# A nanobody against a blue copper domain protein

The target is a blue (type 1) copper domain-containing protein from Betaproteobacteria.

Target sequence: MQFKPAALTVKRGDRVVWVNRDVVPHNATADKAFASPAIAPGASWATTVSKPGQHAYVCTLHPMMKATLAVK

Starting nanobody, numbered sequentially rather than by an antibody scheme: EVQLVESGGGLVQPGGSLRLSCTTSTSIYIIEDAGWYRQAPGKQRELVASITRGGRTNYADSMKGRFTISRDNARNTVFLEMNNLTTEDTAVYYCNAVLLRGYTVGKDYWGQGTQVTVSS

Here is the predicted structure of the unmutated complex.
């Protein structure tokens, strides 16, 4: 259970997609930047990122699942 | 740097057909959800069709019945078959796709576009 890659660099306006390949639900939550709903096993969620900077995010269901999204 | 590569554009007469192809510049990236967009001179870019990794399709209303999006996952390729073309279909056609390297997080990419010109 991990976000892979644990660090991703994108540009403002890019559409970023999370795919859940595990058998338990996940989410991708970055305080004040984005928050996915529960992403069921085999499902995906996407958002367009517009706020520049580094955004640490976690799965709130599994707080040891951490990653960063760098938006240029 | 990975890129999406479109091909199959060109000049065609009204009533004609074209098949566009989109693939990656390297084999290590896998096309997930993808779509075809177009932009005619003086107009905004618009969705033509989209397809999920699993094959579920969506079409803009104006393209219904004339265009077919499909994919060949073994060849990592997405297609747009365009039939009964008219001059109003003249545009640059762009592939957009989410690319993954066996990962769980990725972003979308745009191709450089392929010109389709419908003219008698």
């Amino acid at each position: 259970m991990q976000f892979k890659p644990a660090a991703l660099t994108v540009k403002r306006g890019d559409r970023v997609v999370w795919v859940n390949r595990d058998v338990v639900p996940h989410n991708a939550t970055a305080d004040k930047a984005f928050a996915s709903p529960a992403i069921a096993p085999g499902a995906s969620w996407a958002t367009t990122v517009s706020k520049p900077g580094q955004h640490a995010y976690v799965c709130t269901l599994h707080p040891m699942m951490k990653a960063t999204l760098a938006v240029k | 740097e990975v890129q999406l590569v479109e091909s199959g554009g060109g000049l065609v007469q009204p009533g004609g057909s074209l098949r566009l192809s989109c693939t990656t510049s390297t084999s290590i990236y896998i096309i997930e959800d993808a779509g075809w967009y177009r932009q005619a001179p003086g107009k905004q870019r618009e969705l033509v069709a989209s397809i999920t990794r699993g094959g579920r399709t969506n079409y803009a209303d104006s393209m219904k019945g004339r265009f077919t999006i499909s994919r060949d996952n073994a060849r990592n390729t997405v297609f747009l078959e365009m039939n009964n073309l008219t001059t109003e279909d003249t545009a640059v056609y762009y592939c957009n796709a989410v690319l993954l390297r066996g990962y769980t997080v990725g972003k979308d990419y745009w191709g450089q576009g392929t010109q389709v010109t419908v003219s008698s």

Every structure and effect described here comes from a computed prediction, not a measurement.

## Trial 1: V105→M

V105, in the binder's CDR3 loop, rests against target F3, K4 and W18 and shares a backbone hydrogen bond with K4. The V105→M variant's predicted grip on the target is far looser than before. No reliable binding arrangement emerges, suggesting that long, flexible methionine fits this site less well than compact valine.

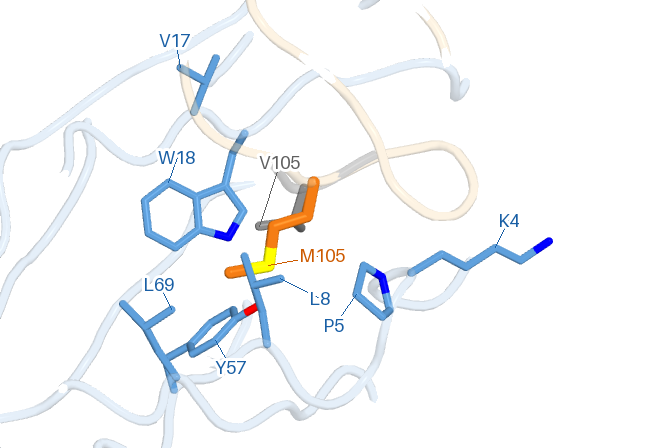
V105→M near target K4, L8 and W18, with the old side chain gray, the new one orange and target residues blue. In every panel, a dashed line is a polar contact in that particular model; the discussion ignores those that don't recur across predictions.

## Trial 2: V105→I

V105→I keeps the branching of the valine beside target F3, K4 and W18 and adds one carbon. If it is engineered into this binder, the target is expected to find it a much looser partner. The binder's placement becomes uncertain. Sensitivity to so modest a change suggests that exact shape matters here, beyond hydrophobicity.

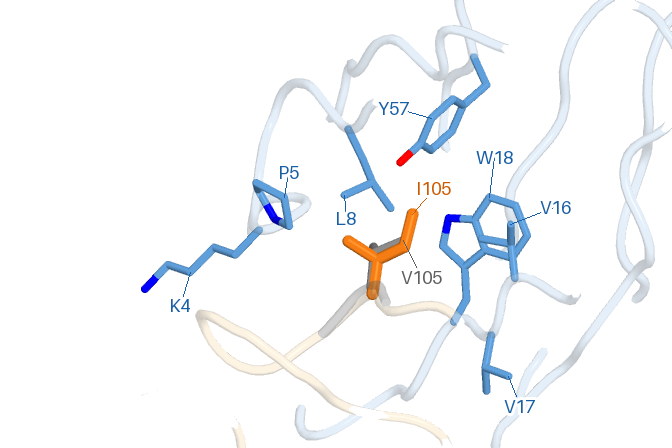
V105→I with target K4, L8, V16 and W18.

## Trial 3: N96→V

Binder N96, at the base of CDR3, only grazes target R15. When it comes to N96→V, modelled binding gets much worse. No dependable complex is found, which that faint contact does not explain. The asparagine may help support the loop's conformation.

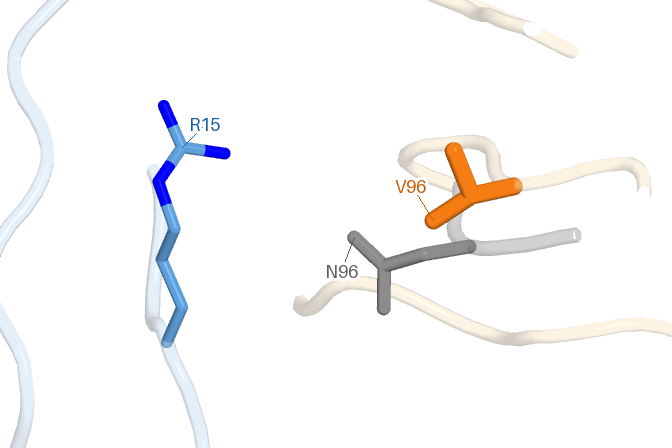
N96→V beside target R15.

## Trial 4: G106→L and D108→T

Binder G106 pairs its backbone with target V17. Binder D108 hydrogen-bonds to the backbone of target R15 and leans on that residue, close to the like charge of target D14. For the variant with G106→L and D108→T, computed binding is far weaker than that of the current lead, still the starting design. Its position is unresolved, and neither mutation can be blamed alone.

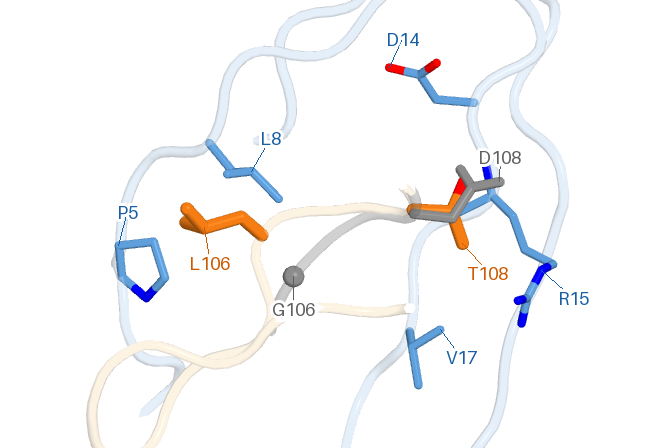
G106→L and D108→T, laid onto the earlier design's pose, with target D14, R15 and V17.

## Trial 5: G106→E and K107→R

Next to the glycine paired with target V17, binder K107 lies against target V10 and forms a salt bridge with D14. Carrying G106→E and K107→R, the binder is severely impaired in predicted binding relative to the current lead. It cannot be placed reliably. Arginine preserves the charge, making glutamate the more drastic change, but their effects are not separated.

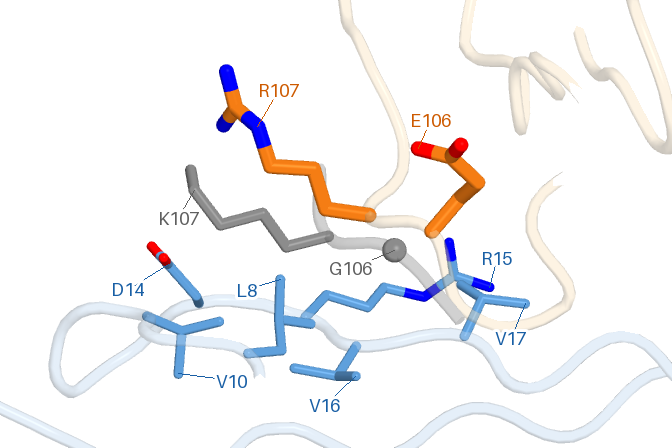
G106→E and K107→R with target V10, D14 and V17.

## Trial 6: Y103→L and V105→I

Binder Y103 contacts target K4 and P5, and its backbone hydrogen-bonds to R21. Y103→L comes with V105→I, at the position facing target W18. This variant's modelled grip is far looser than before. No clear interface emerges. V105→I has this effect by itself, so little can be inferred about leucine at 103.

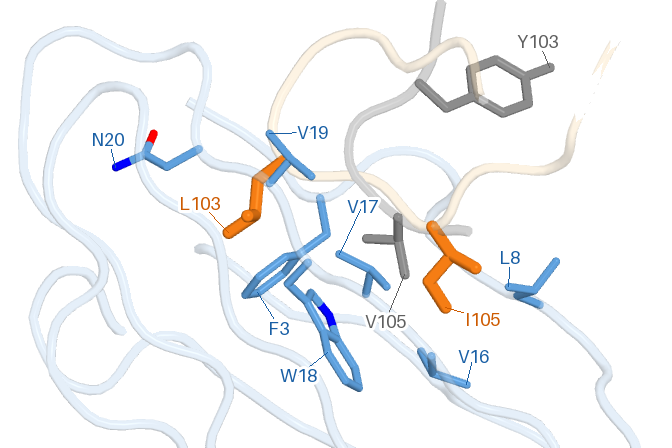
Y103→L and V105→I with target F3, W18 and V19.

## Trial 7: L100→V and V105→T

L100→V shortens a binder residue that brushes target V19 and R21, while V105→T adds polarity beside target F3, K4 and W18. With both engineered in, the target is predicted to find the binder a much looser partner. The complex is poorly defined. Burying threonine's hydroxyl could be costly, though either mutation may be responsible.

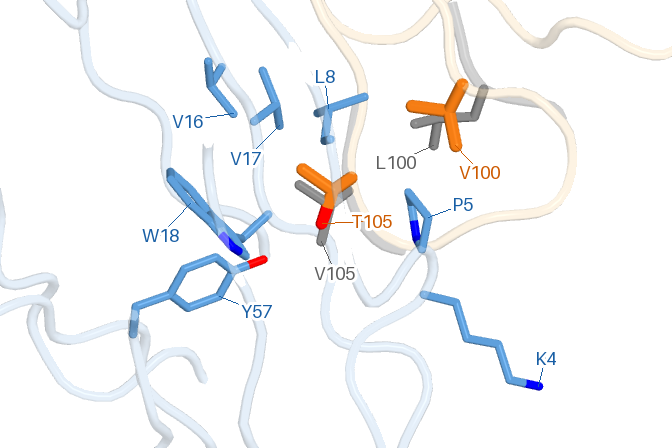
L100→V and V105→T with target K4, L8 and W18.

## Trial 8: T104→N

Binder T104 pairs its backbone with target K4 and V19, while its side chain hydrogen-bonds to the K4 backbone. It also touches target R21. With T104→N, predicted binding gets better, and this variant becomes the current lead.

Asparagine keeps those hydrogen bonds, gives up the R21 contact and also reaches the backbone of target Q2. Its amide extends farther than threonine's hydroxyl and probably fastens the loop more securely along the target's exposed main chain.

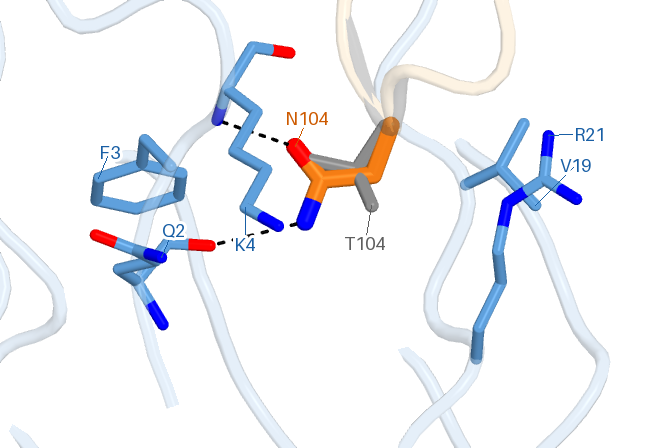
T104→N with target Q2, K4, V19 and R21.

## Trial 9: G106→L

G106→L, now alone, adds a bulky side chain where the binder's backbone meets target V17. This variant's computed binding is weaker than that of the current lead. The backbone hydrogen bond survives, but leucine gains no contact. The contacts do not explain the loss; glycine's small size or backbone freedom may suit this stretch.

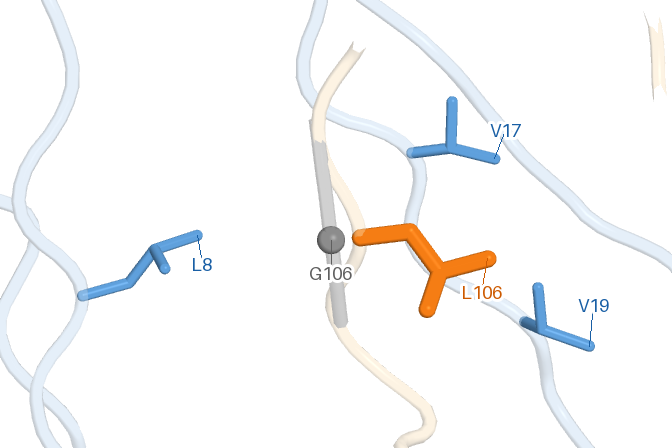
G106→L with target L8, V17 and V19.

## Trial 10: Y103→P and D108→E

Binder Y103 lies over target K4 and P5, and binder D108 sits against target R15, near D14. Carrying Y103→P and D108→E, the binder is greatly impaired in modelled binding compared with the current lead.

Proline retains the K4 and R21 contacts but loses P5. Glutamate avoids D14 and forms a salt bridge with R15, but loses the side-chain hydrogen bond to that residue's backbone. These losses, or proline's rigidity, may outweigh the better charge pairing.

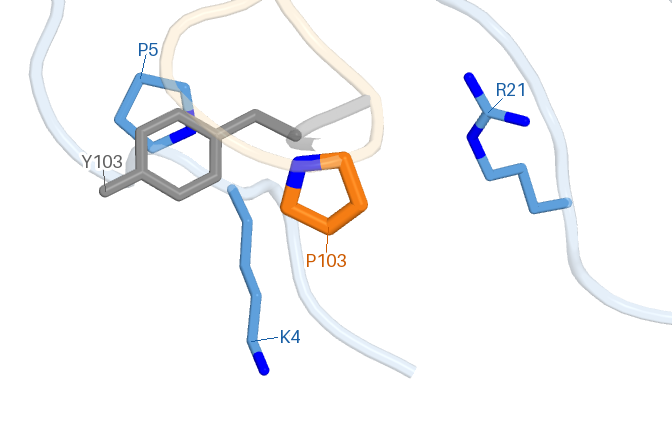
Y103→P with target K4, P5 and R21.

## Trial 11: Y103→D and G106→D

Y103→D and G106→D put acids in place of the tyrosine touching target K4, P5 and R21 and the glycine bonded to target V17. The variant's predicted grip is much looser than before. No trustworthy arrangement is found. The result fits a preference for glycine at 106, although this pair cannot establish it.

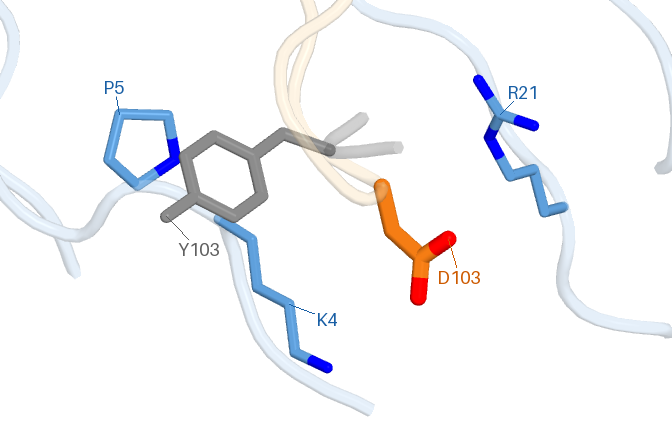
Y103→D, laid onto the earlier design's pose, with target K4, P5 and R21.

## Trial 12: R101→P and Y103→D

Binder R101 has no steady partner on the target, whereas Y103 meets target K4, P5 and R21. If R101→P and Y103→D are engineered in, the target is expected to find the binder a tighter partner. Both join N104 in the current lead.

P101 takes over the contact with target P5. D103 keeps touching K4 and R21, adding a backbone hydrogen bond with the former and a salt bridge with the latter. Elsewhere, binder E32 and N104 settle against target V19 and K4, respectively, and binder R53 approaches the like-charged R21. Binder D108 leaves target D14 and loses its side-chain bond to the R15 backbone.

The mutations plausibly divide the work, with proline supplying nonpolar contact and aspartate complementary charge, but neither earns the credit alone.

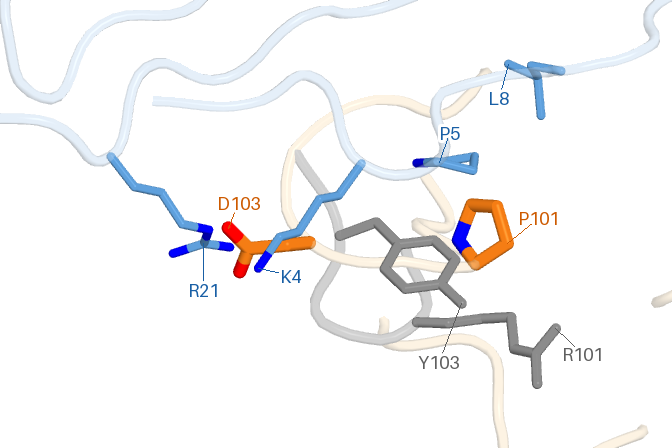
R101→P and Y103→D with target K4, P5 and R21.

## Trial 13: L100→V

Binder L100 now makes only glancing contact with target R21. When it comes to L100→V alone, computed binding gets far worse. Valine has no steady target contact, and the packing just gained by binder E32 and N104 disappears, although D108 regains its bond to the target R15 backbone. Leucine may therefore brace the loop and position other residues.

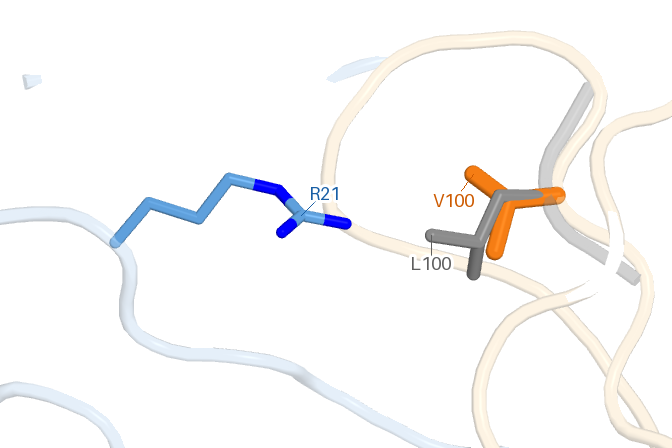
L100→V near target R21.

## Trial 14: V105→A and K107→R

V105→A trims the side chain facing target F3, K4 and W18, and K107→R enlarges the one facing target V10 and D14. This variant's predicted binding is far weaker than that of the current lead. Its placement is uncertain. Alanine may leave the valine's site underfilled, though arginine could also contribute.

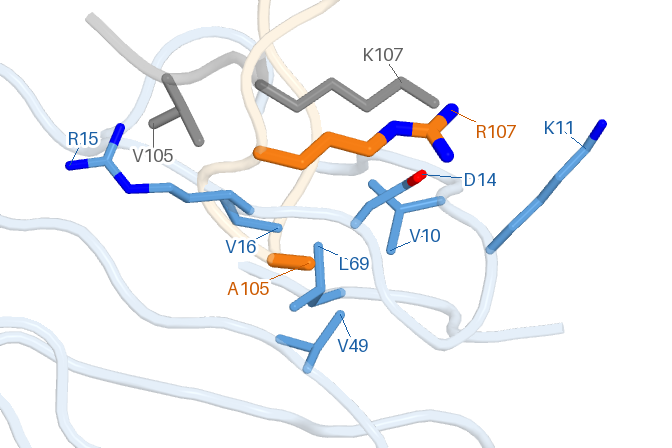
V105→A and K107→R, laid onto the earlier design's pose, with target V10, D14 and V16.

## Trial 15: V105→A and G106→R

Binder V105 and G106 hold the target's backbone at K4 and V17. Carrying V105→A and G106→R, the binder is expected to be heavily impaired in binding relative to the current lead. No convincing complex results. Lost packing at 105 and added bulk at 106 are both plausible causes.

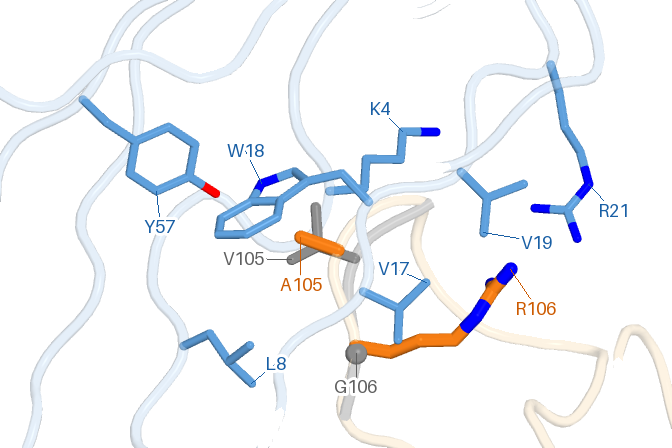
V105→A and G106→R with target K4, V17 and W18.

## Trial 16: K107→I and D108→N

In the current lead, binder K107 touches target V10 and forms a salt bridge with D14, while binder D108 now forms one with target R15. With K107→I and D108→N, the variant's predicted grip is tighter than before, and it becomes the current lead.

Both salt bridges vanish, yet I107 still lies against V10 and D14, and N108 keeps its packing and backbone pairing with R15. Exposed salt bridges often contribute little because water competes for the charges. Isoleucine may suit the nonpolar V10 better, though the mutations' separate contributions are unknown.

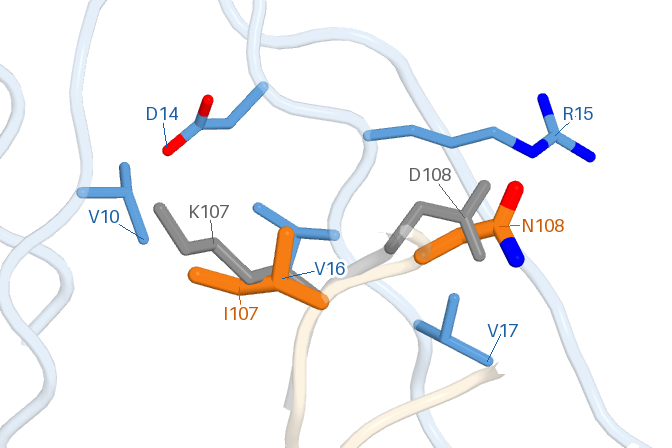
K107→I and D108→N with target V10, D14 and R15.

## The resulting design and what the target favors

The best design overall comes from trial 16 and carries R101→P, Y103→D, T104→N, K107→I and D108→N. It is predicted to bind far better than the start, with a confidently modelled interface.

Final sequence: EVQLVESGGGLVQPGGSLRLSCTTSTSIYIIEDAGWYRQAPGKQRELVASITRGGRTNYADSMKGRFTISRDNARNTVFLEMNNLTTEDTAVYYCNAVLLPGDNVGINYWGQGTQVTVSS

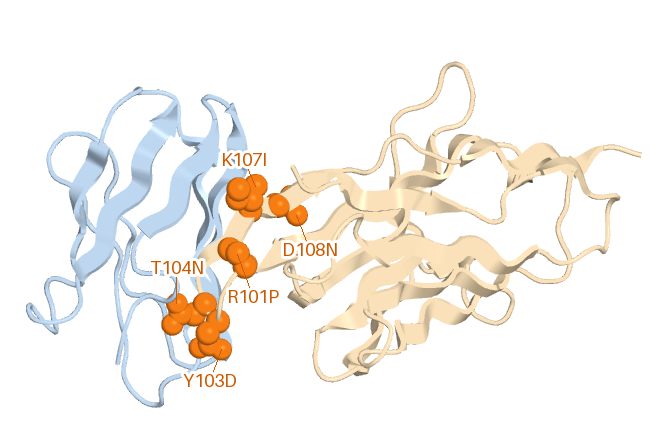
The final complex, with the target pale blue, the binder pale orange and side chains that differ from the start as orange spheres.

The predictions favor a CDR3 whose residues 103 to 108 run along the target, pairing backbones with K4 and with the strand bearing R15, V17 and V19. At its center, the binder does best with asparagine at 104 to reach the target's main chain, compact valine at 105 against F3 and W18, and glycine at 106.

On one flank, they favor proline at 101 together with aspartate at 103, facing target P5 and R21. On the other, they favor nonpolar isoleucine at 107 together with neutral asparagine at 108. Binder E32 and V98 keep their contacts with target R21 and V17, respectively, but no alternatives are tested.

The predictions argue against replacing V105, even conservatively, adding a side chain at 106, or putting valine at 96 or 100, where sparse target contact may conceal a structural role. They appear to reward backbone pairing and close fit more consistently than additional salt bridges.